# Helical Minibinder Recognition of a Streptomyces DNA Repair Methyltransferase

A protein surface that mixes charged and nonpolar side chains poses a double problem: a binder must cover the nonpolar atoms while compensating any charge that it removes from water. The site considered here, formed by a helix and nearby loops, belongs to methylated-DNA--[protein]-cysteine S-methyltransferase from Streptomyces. All structures and outcomes below reflect a computational prediction of the interface, and none is a laboratory measurement.

Target sequence: MSRKKKAEPESVGLATQETAVGRMTLAVSDEALLYCGFAFPEEVRKQLSRVTPCCTEEEAGVSAPQQAQLAQVREQLADFLAGRRRDFALPMDLRLATPFCREVVLSLTDLIPYGHTLTYAQLAERLGRPGGARAVGVALGANPLCVVLPCHRVVGASGKLTGYAGGLAAKRLLLELEAGA

Starting design, a minibinder of 65 residues: SLDVDAYNKAELERILDIAFNRMQRLRAQRKEVGNSDPAIRRELKAAYKRALALAARLLMAVNAR

In silico complex, binder last:
């Protein structure tokens, strides 16, 4: 039974995880987390195919390094959602993000600590882009590493929850988890 | 304890909203108490943690429907 992969093209392991905030798709290389989010595996595979030639469909067929990456992501995600962990220590590869999306999502942990929020306008201003709230919102919606890069900490004016890839209940759960710590 | 299997999706969403509103009220109460009564503050935090755990169960049940 052939489980693998090939070949000269980079191998990427794809898996799903049921979590308190919904079913999440995980994508890993041998070395890093590439995707953590709420898109179905088929959509993640399409995104990956534009930047990576190879993607396996079966979790059971992922390489030993990929199994280790998945185990690490799953453990830290479970600990975070249980309130036992406030940050992530995971190798990340943001190849699925545009340059602007990378800029926005990589800023989140430093600009918005655990338990805090900024509005879209405040984040845009902190990034040196006053008036760029809508563009920031689009970039946050394209975050390839949801929860791990904390786009849920960005809220509308007056604290209104206006969007989240996992749905507004998931966003509210994440915000309540952090606020009650 | 709440049996989430007894409810449809719309009912679970209503209960989840109630749980979120309760958590918000518990946080506000804990802030108002501050350090003036450590035992009450601790009880409010425990109640908050239980409400958060319930909200997580409710959200999983909603997503499974």
């Amino acid at each position: 039974m052939s489980r693998k992969k090939k070949a000269e093209p980079e191998s990427v392991g794809l898996a799903t995880q049921e979590t308190a905030v919904g079913r999440m798709t995980l994508a890993v290389s041998d070395e890093a987390l590439l995707y953590c989010g709420f898109a179905f595996p088929e959509e993640v595979r399409k995104q990956l195919s534009r930047v990576t030639p190879c993607c396996t469909e079966e979790e059971a067929g992922v390489s030993a390094p990929q199994q280790a990456q998945l185990a690490q992501v799953r453990e830290q995600l479970a600990d975070f959602l249980a309130g036992r962990r406030r940050d992530f220590a995971l190798p990340m590869d943001l190849r699925l993000a545009t340059p602007f999306c990378r800029e926005v999502v990589l800023s989140l942990t430093d600009l918005i600590p655990y338990g805090h929020t900024l509005t879209y306008a405040q984040l845009a201003e902190r990034l040196g882009r006053p008036g760029g709230a809508r563009a920031v919102g689009v970039a946050l919606g394209a975050n390839p590493l949801c929860v791990v890069l904390p786009c849920h900490r960005v809220v509308g004016a007056s604290g209104k929850l206006t969007g989240y890839a996992g749905g507004l209940a998931a966003k509210r759960l994440l915000l309540e988890l952090e606020a009650g710590a | 304890s709440l049996d989430v299997d007894a409810y449809n999706k719309a009912e679970l969403e209503r209960i989840l909203d109630i749980a979120f509103n309760r958590m918000q009220r518990l946080r506000a109460q804990r802030k108002e108490v501050g350090n003036s009564d450590p035992a009450i503050r601790r009880e409010l935090k425990a109640a908050y943690k239980r409400a958060l755990a319930l909200a997580a169960r409710l959200l999983m049940a909603v997503n499974a429907r």

In the starting model, the binder's first helix presents D17 and N21 to target R172, M23 and R27 to target E176, and F20 to target A169, R172 and L173. On the second helix, Y48 hydrogen-bonds to target E176, while L52, L59 and M60 cover nonpolar surface. Each candidate is built on and compared with the reference, the best design up to that point. Residues belong to the binder unless marked as the target's.

## The charged edge of the site

The first candidate, combining N21D, I40R and A56T, shows a gain in predicted affinity. D21 turns a hydrogen bond with target R172 into a salt bridge, although D17 loses its own bridge to that arginine. T56 rests against target A20, which alanine only grazed, and position 40 makes no lasting contact before or after. Charge pairing and closer packing are both plausible causes, but neither is isolated. This candidate becomes the reference.

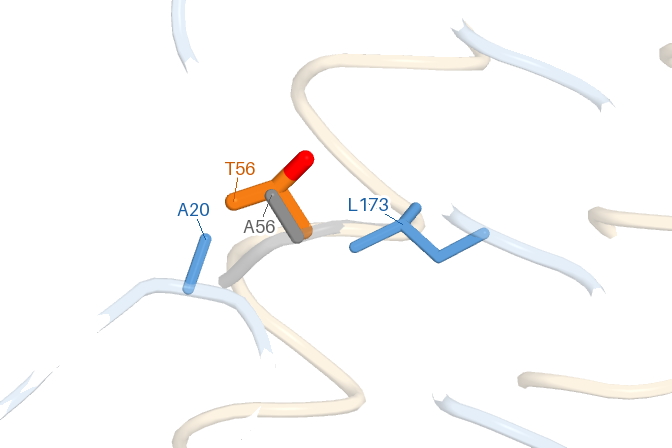
A56T beside target A20 and L173, with the old side chain in gray, the new one in orange and target residues in blue. Each close-up shows one of several predicted models, with close polar atoms joined by dashes; the discussion ignores those that don't recur across predictions.

The effect of D21L, R27K and M60R on predicted binding is a large reduction. Leucine cannot sustain the salt bridge to target R172. K27 still pairs with target E176 but leaves target A179, R60 keeps the contact with target A20, and R30 loses a hydrogen bond to the backbone of target G180. Removing the arginine's acidic partner is a likely contributor, and the reference stands.

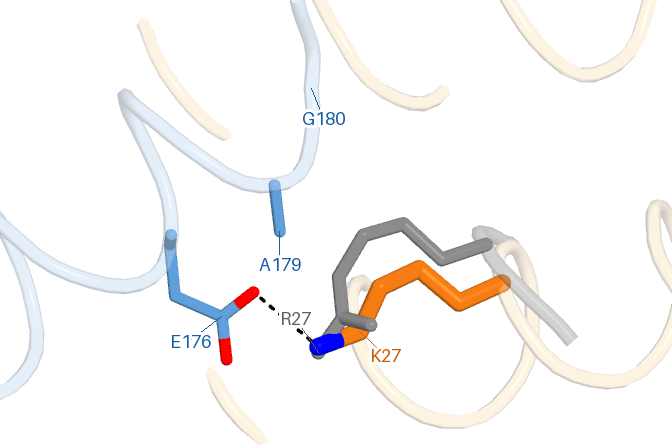
R27K with target E176, A179 and G180.

On this prediction, I18E would make binding essentially no different. Neither side chain engages the target steadily, so the added charge finds no partner there. The hydrogen bond from R30 to target G180 disappears here too, suggesting that its loss alone costs little. The mutation is not retained.

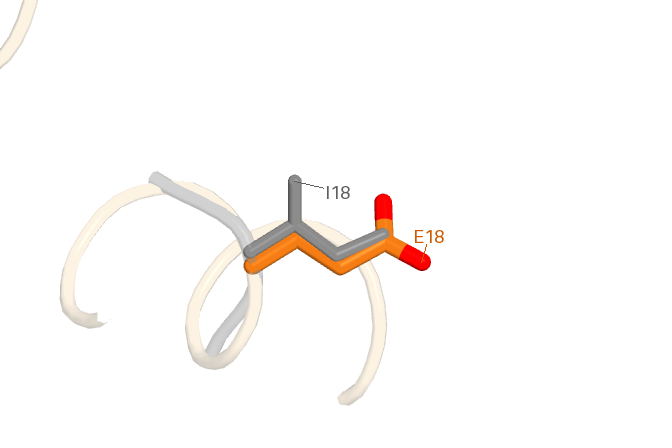
I18E, with no target residue near enough to be drawn.

## The nonpolar patch and its borders

Should F20E, A55Y and L59W be made, recognition of the target is expected to deteriorate sharply. In the reference, F20 and L59 converge from separate helices on target A169 and L173, and A55 lies just within reach of that leucine. The candidate cannot be placed reliably, so its contacts are unknown. A carboxylate on nonpolar surface and two bulky rings nearby could each disturb the fit.

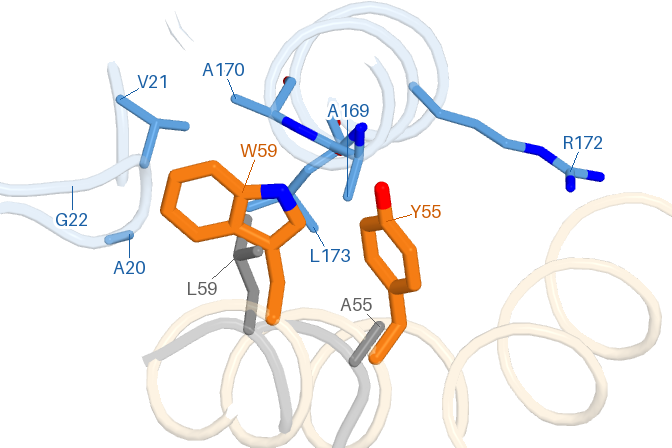
L59W and A55Y laid onto the reference pose, with target A20, V21, G22, A169, A170, R172 and L173.

Carrying A55V, the binder is predicted to attach less firmly. Valine, like alanine, only brushes target L173. Elsewhere, F20 loses contact with target E176 and Y48 loses a hydrogen bond to it, while R27 gains contact with target G180. The branched side chain may shift the seating of the helices without adding useful packing.

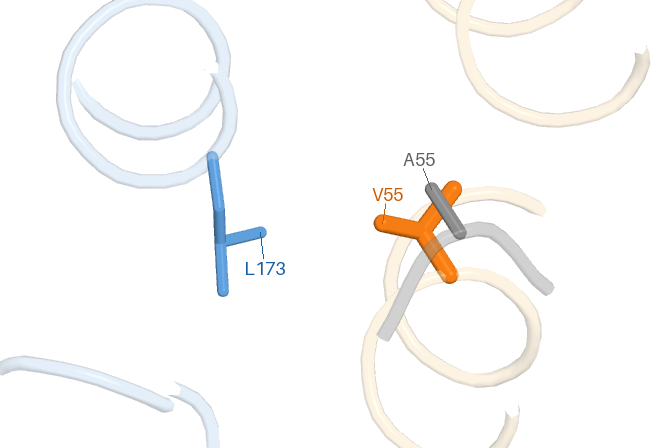
A55V next to target L173.

Judged against the reference, the combination of F20Q, R27L and L59N confers greatly diminished binding in the model. No dependable bound arrangement emerges. Polar amides replace hydrophobic side chains that covered target A169 and L173, and leucine removes the charge that paired with target E176. Each mutation appears mismatched to its surroundings, although their costs cannot be separated.

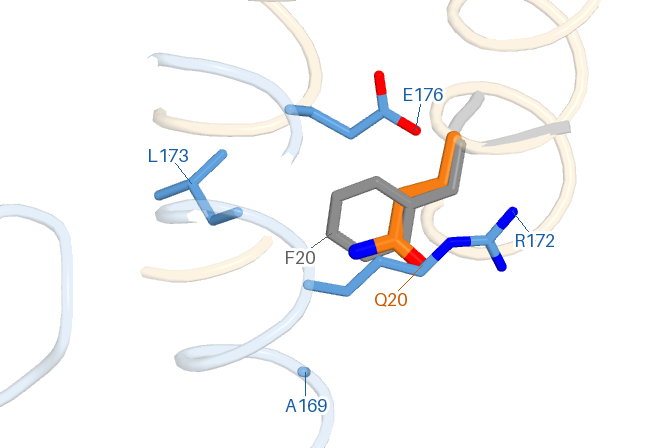
F20Q superimposed on the reference pose, with target A169, R172, L173 and E176.

The candidate bearing D17Y, D21E and L59R shows a large loss of predicted affinity. Its position on the target is again uncertain. D17 had only a marginal contact with target R172, and D21E preserves the charge that paired with that residue. Suspicion therefore falls mainly on L59R, which puts a charge where leucine covered target A169, A170 and L173, but the other mutations may contribute.

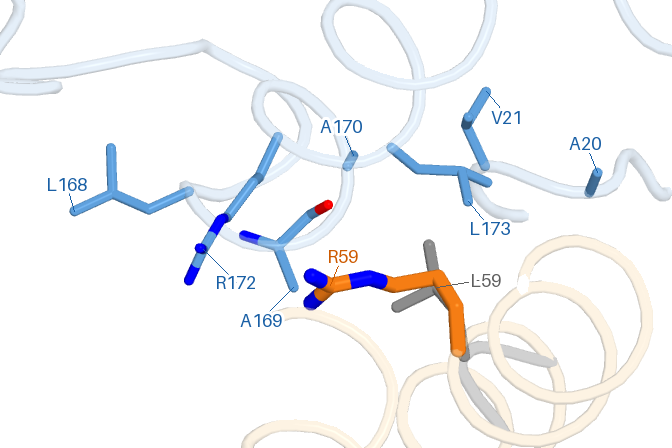
L59R laid onto the reference pose, with target A20, V21, L168, A169, A170, R172 and L173.

## Around target R172 and L173

The computed effect of D17E, R22Y and A28G on binding is an improvement. E17, one methylene longer than aspartate, forms a salt bridge with target R172, and the backbone of F20 gains a hydrogen bond to the same arginine. Positions 22 and 28 remain without steady target contacts, and R30 releases target G180. The new bridge is conspicuous, but this comparison cannot assign it the credit. All three mutations enter the reference.

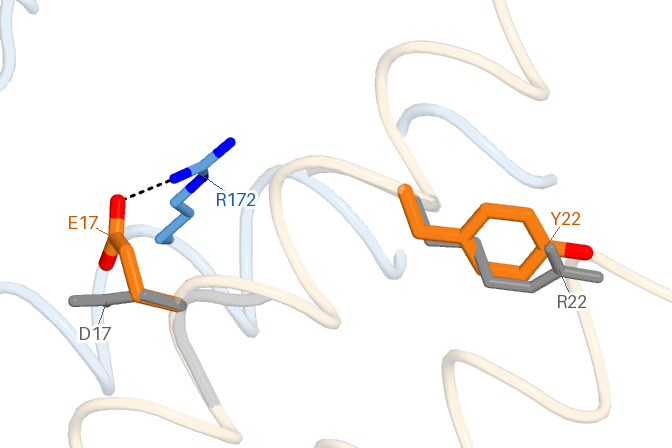
D17E and R22Y, shown with target R172.

According to the prediction, A55L would make binding much weaker. Leucine does achieve the packing against target L173 that alanine scarcely begins. However, target R172 loses its salt bridge with D21 and its hydrogen bonds with Q24 and the F20 backbone. As with valine, extra volume here seems to displace contacts elsewhere.

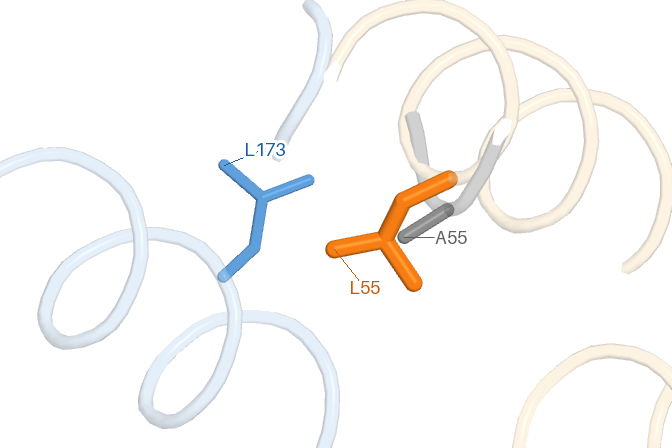
A55L beside target L173.

Should F20W be introduced, modelled recognition deteriorates markedly. Tryptophan still lies against target R172, L173 and E176, but loses target A169 and the backbone hydrogen bond to target R172. D21 and Q24 also lose their bonds to that arginine. Since this mutation stands alone, aromatic character is apparently insufficient, and the size and shape of the ring matter.

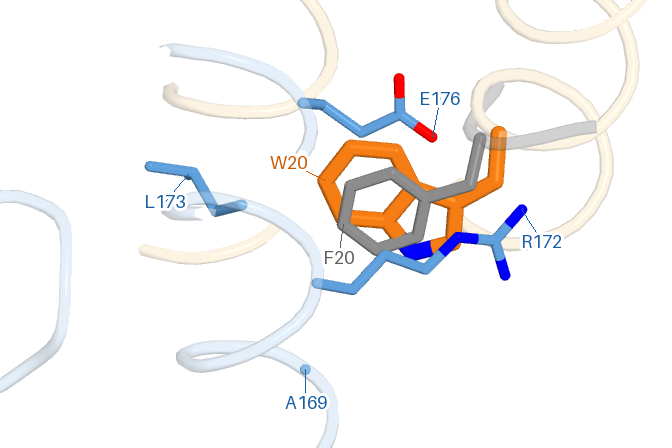
F20W among target A169, R172, L173 and E176.

With F20N, Q24R and R27P, the binder is expected to attach far less firmly. The prediction settles on no trustworthy complex, leaving only chemical inference. Asparagine gives up the phenyl ring's packing, and R24 brings a like charge toward target R172, where glutamine made a hydrogen bond. Proline removes the salt bridge to target E176 and may distort the first helix.

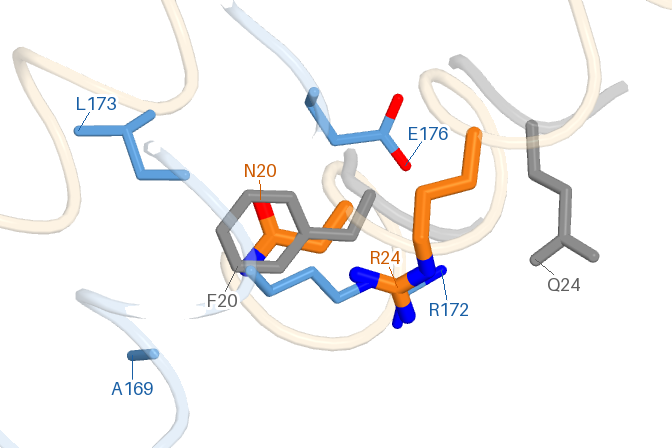
F20N and Q24R overlaid on the reference pose, with target A169, R172, L173 and E176.

Relative to the reference, Q24T confers no appreciable change in predicted binding. Threonine maintains the hydrogen bond to target R172, suggesting that either neutral polar residue can serve here. The reference keeps Q24.

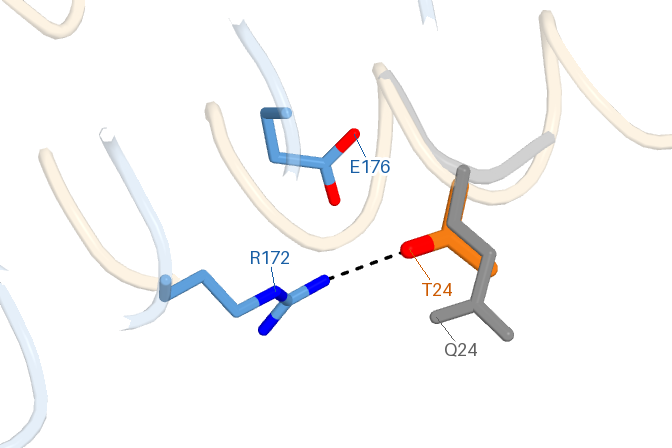
Q24T with target R172 and E176.

Combining F20Q, D21W and L59M gives a steep loss of predicted affinity. No binding orientation can be assigned with confidence. Methionine is a fairly conservative replacement for leucine, so the likelier causes are the loss of the F20 ring over target L173 and of the D21 charge beside target R172.

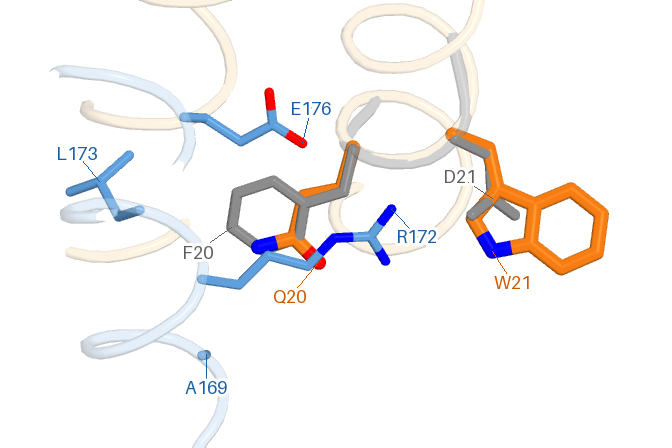
F20Q and D21W laid onto the reference pose, with target A169, R172, L173 and E176.

## The second helix and the flanks of the site

The effect of Y48N, T56F and N63L on modelled binding is a large reduction. N48 loses tyrosine's hydrogen bonds and packing with target E176 and only skims target G180. F56 makes fuller contact than threonine, reaching target A20, L173 and L177, but F20 loses target A169. Position 63 stays at the fringe of target V21 and G22. The added nonpolar contact either fails to offset the loss at position 48 or itself crowds the interface.

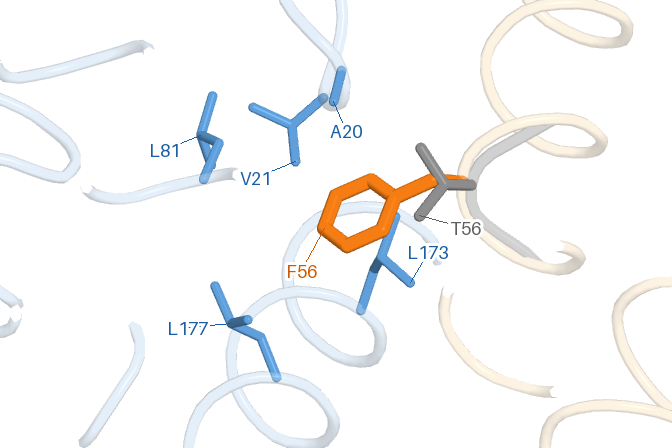
T56F with target A20, V21, L81, L173 and L177.

On this prediction, E17D would leave binding about the same. The shorter aspartate gives up the salt bridge and retains only a glancing contact with target R172. That bridge alone is thus unlikely to explain the earlier gain from D17E, R22Y and A28G, whose source remains unresolved. E17 stays in the reference.

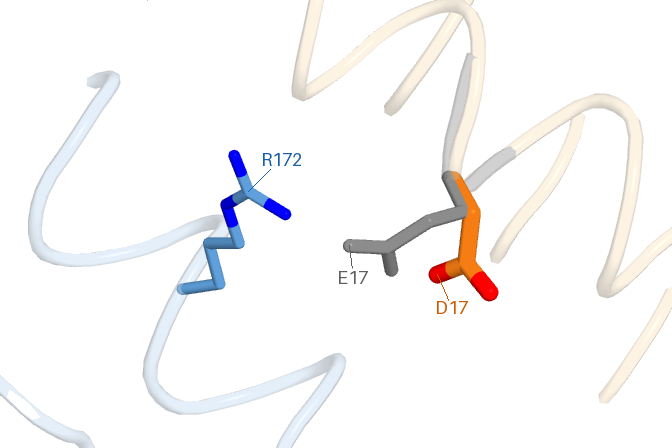
E17D beside target R172.

Should Y48H be made, recognition of the target is predicted to improve. Histidine keeps a hydrogen bond to target E176 and close contact with target E176 and G180, while giving up tyrosine's bond to the target backbone. R27 now lies against target E176 as F20 withdraws from it, and R30 hydrogen-bonds to the backbone of target G180 and A181. The smaller ring may let the binder settle against the end of the target helix while preserving contacts that asparagine lacked. This candidate becomes the reference.

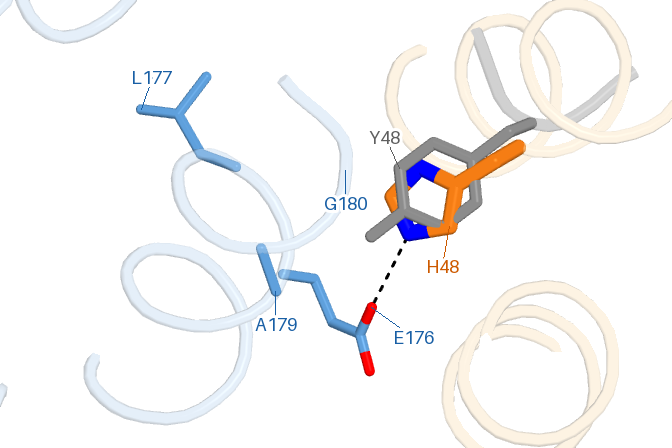
Y48H with target E176, L177, A179 and G180.

Carrying A55L on this new background, the binder is predicted to attach much less firmly. Leucine again meets target L173, and F20 regains target E176. However, L52 loses target L173 and E176, and Q24 loses its hydrogen bond to target R172. A similar penalty on two backgrounds strengthens the inference that position 55 has little room.

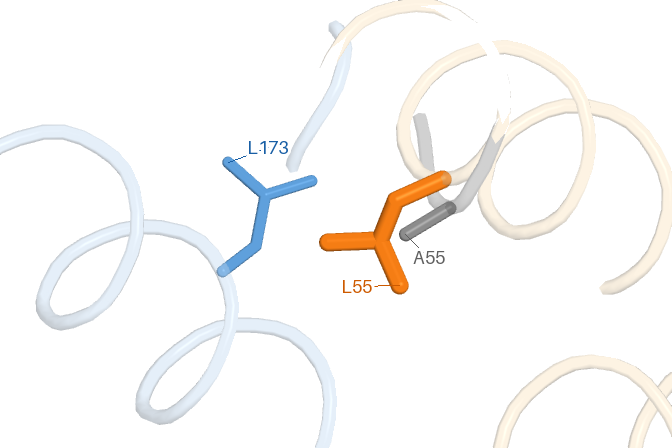
A55L and target L173.

## What the site asks of a binder

The best design of the series carries D17E, N21D, R22Y, A28G, I40R, Y48H and A56T. Its predicted binding is far better than that of the start, and its interface is modelled with confidence.

Final sequence: SLDVDAYNKAELERILEIAFDYMQRLRGQRKEVGNSDPARRRELKAAHKRALALATRLLMAVNAR

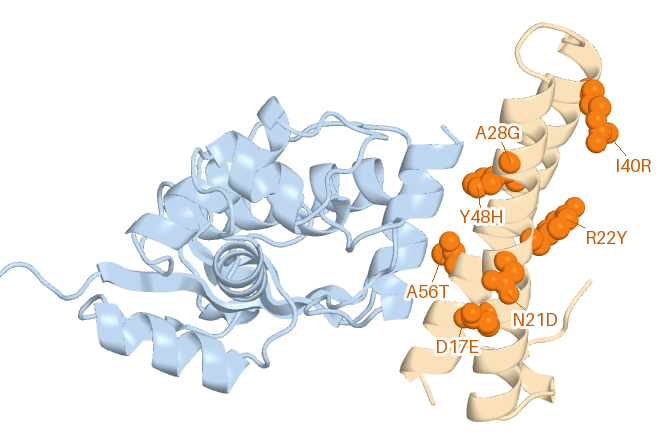
The whole final complex, with the target in pale blue, the binder in pale orange and side chains that differ from the start as orange spheres.

The predictions favor a closely fitted hydrophobic center. Phenylalanine at position 20 and leucines at 52 and 59 surround target L173, while T56 and M60 meet the loop at target A20. The evidence is most direct for F20, since L59 changes only alongside other mutations and L52 is never varied.

Around this center, the models favor complementary polar groups. Target R172 is met by aspartate at 21 and a neutral hydrogen-bonding residue at 24, with either acid acceptable at 17. Target E176 is met by arginine at 27 and a hydrogen-bonding ring at 48, preferably histidine, while R30 reaches the target's terminal backbone.

The predictions argue against enlarging A55 or replacing F20 with tryptophan. Less directly, they disfavor polar or charged residues at 20 and 59, hydrophobic residues at 21, and loss of the positive charge at 27. Added bulk is a poor trade at this site when it displaces the contacts around target R172 and E176.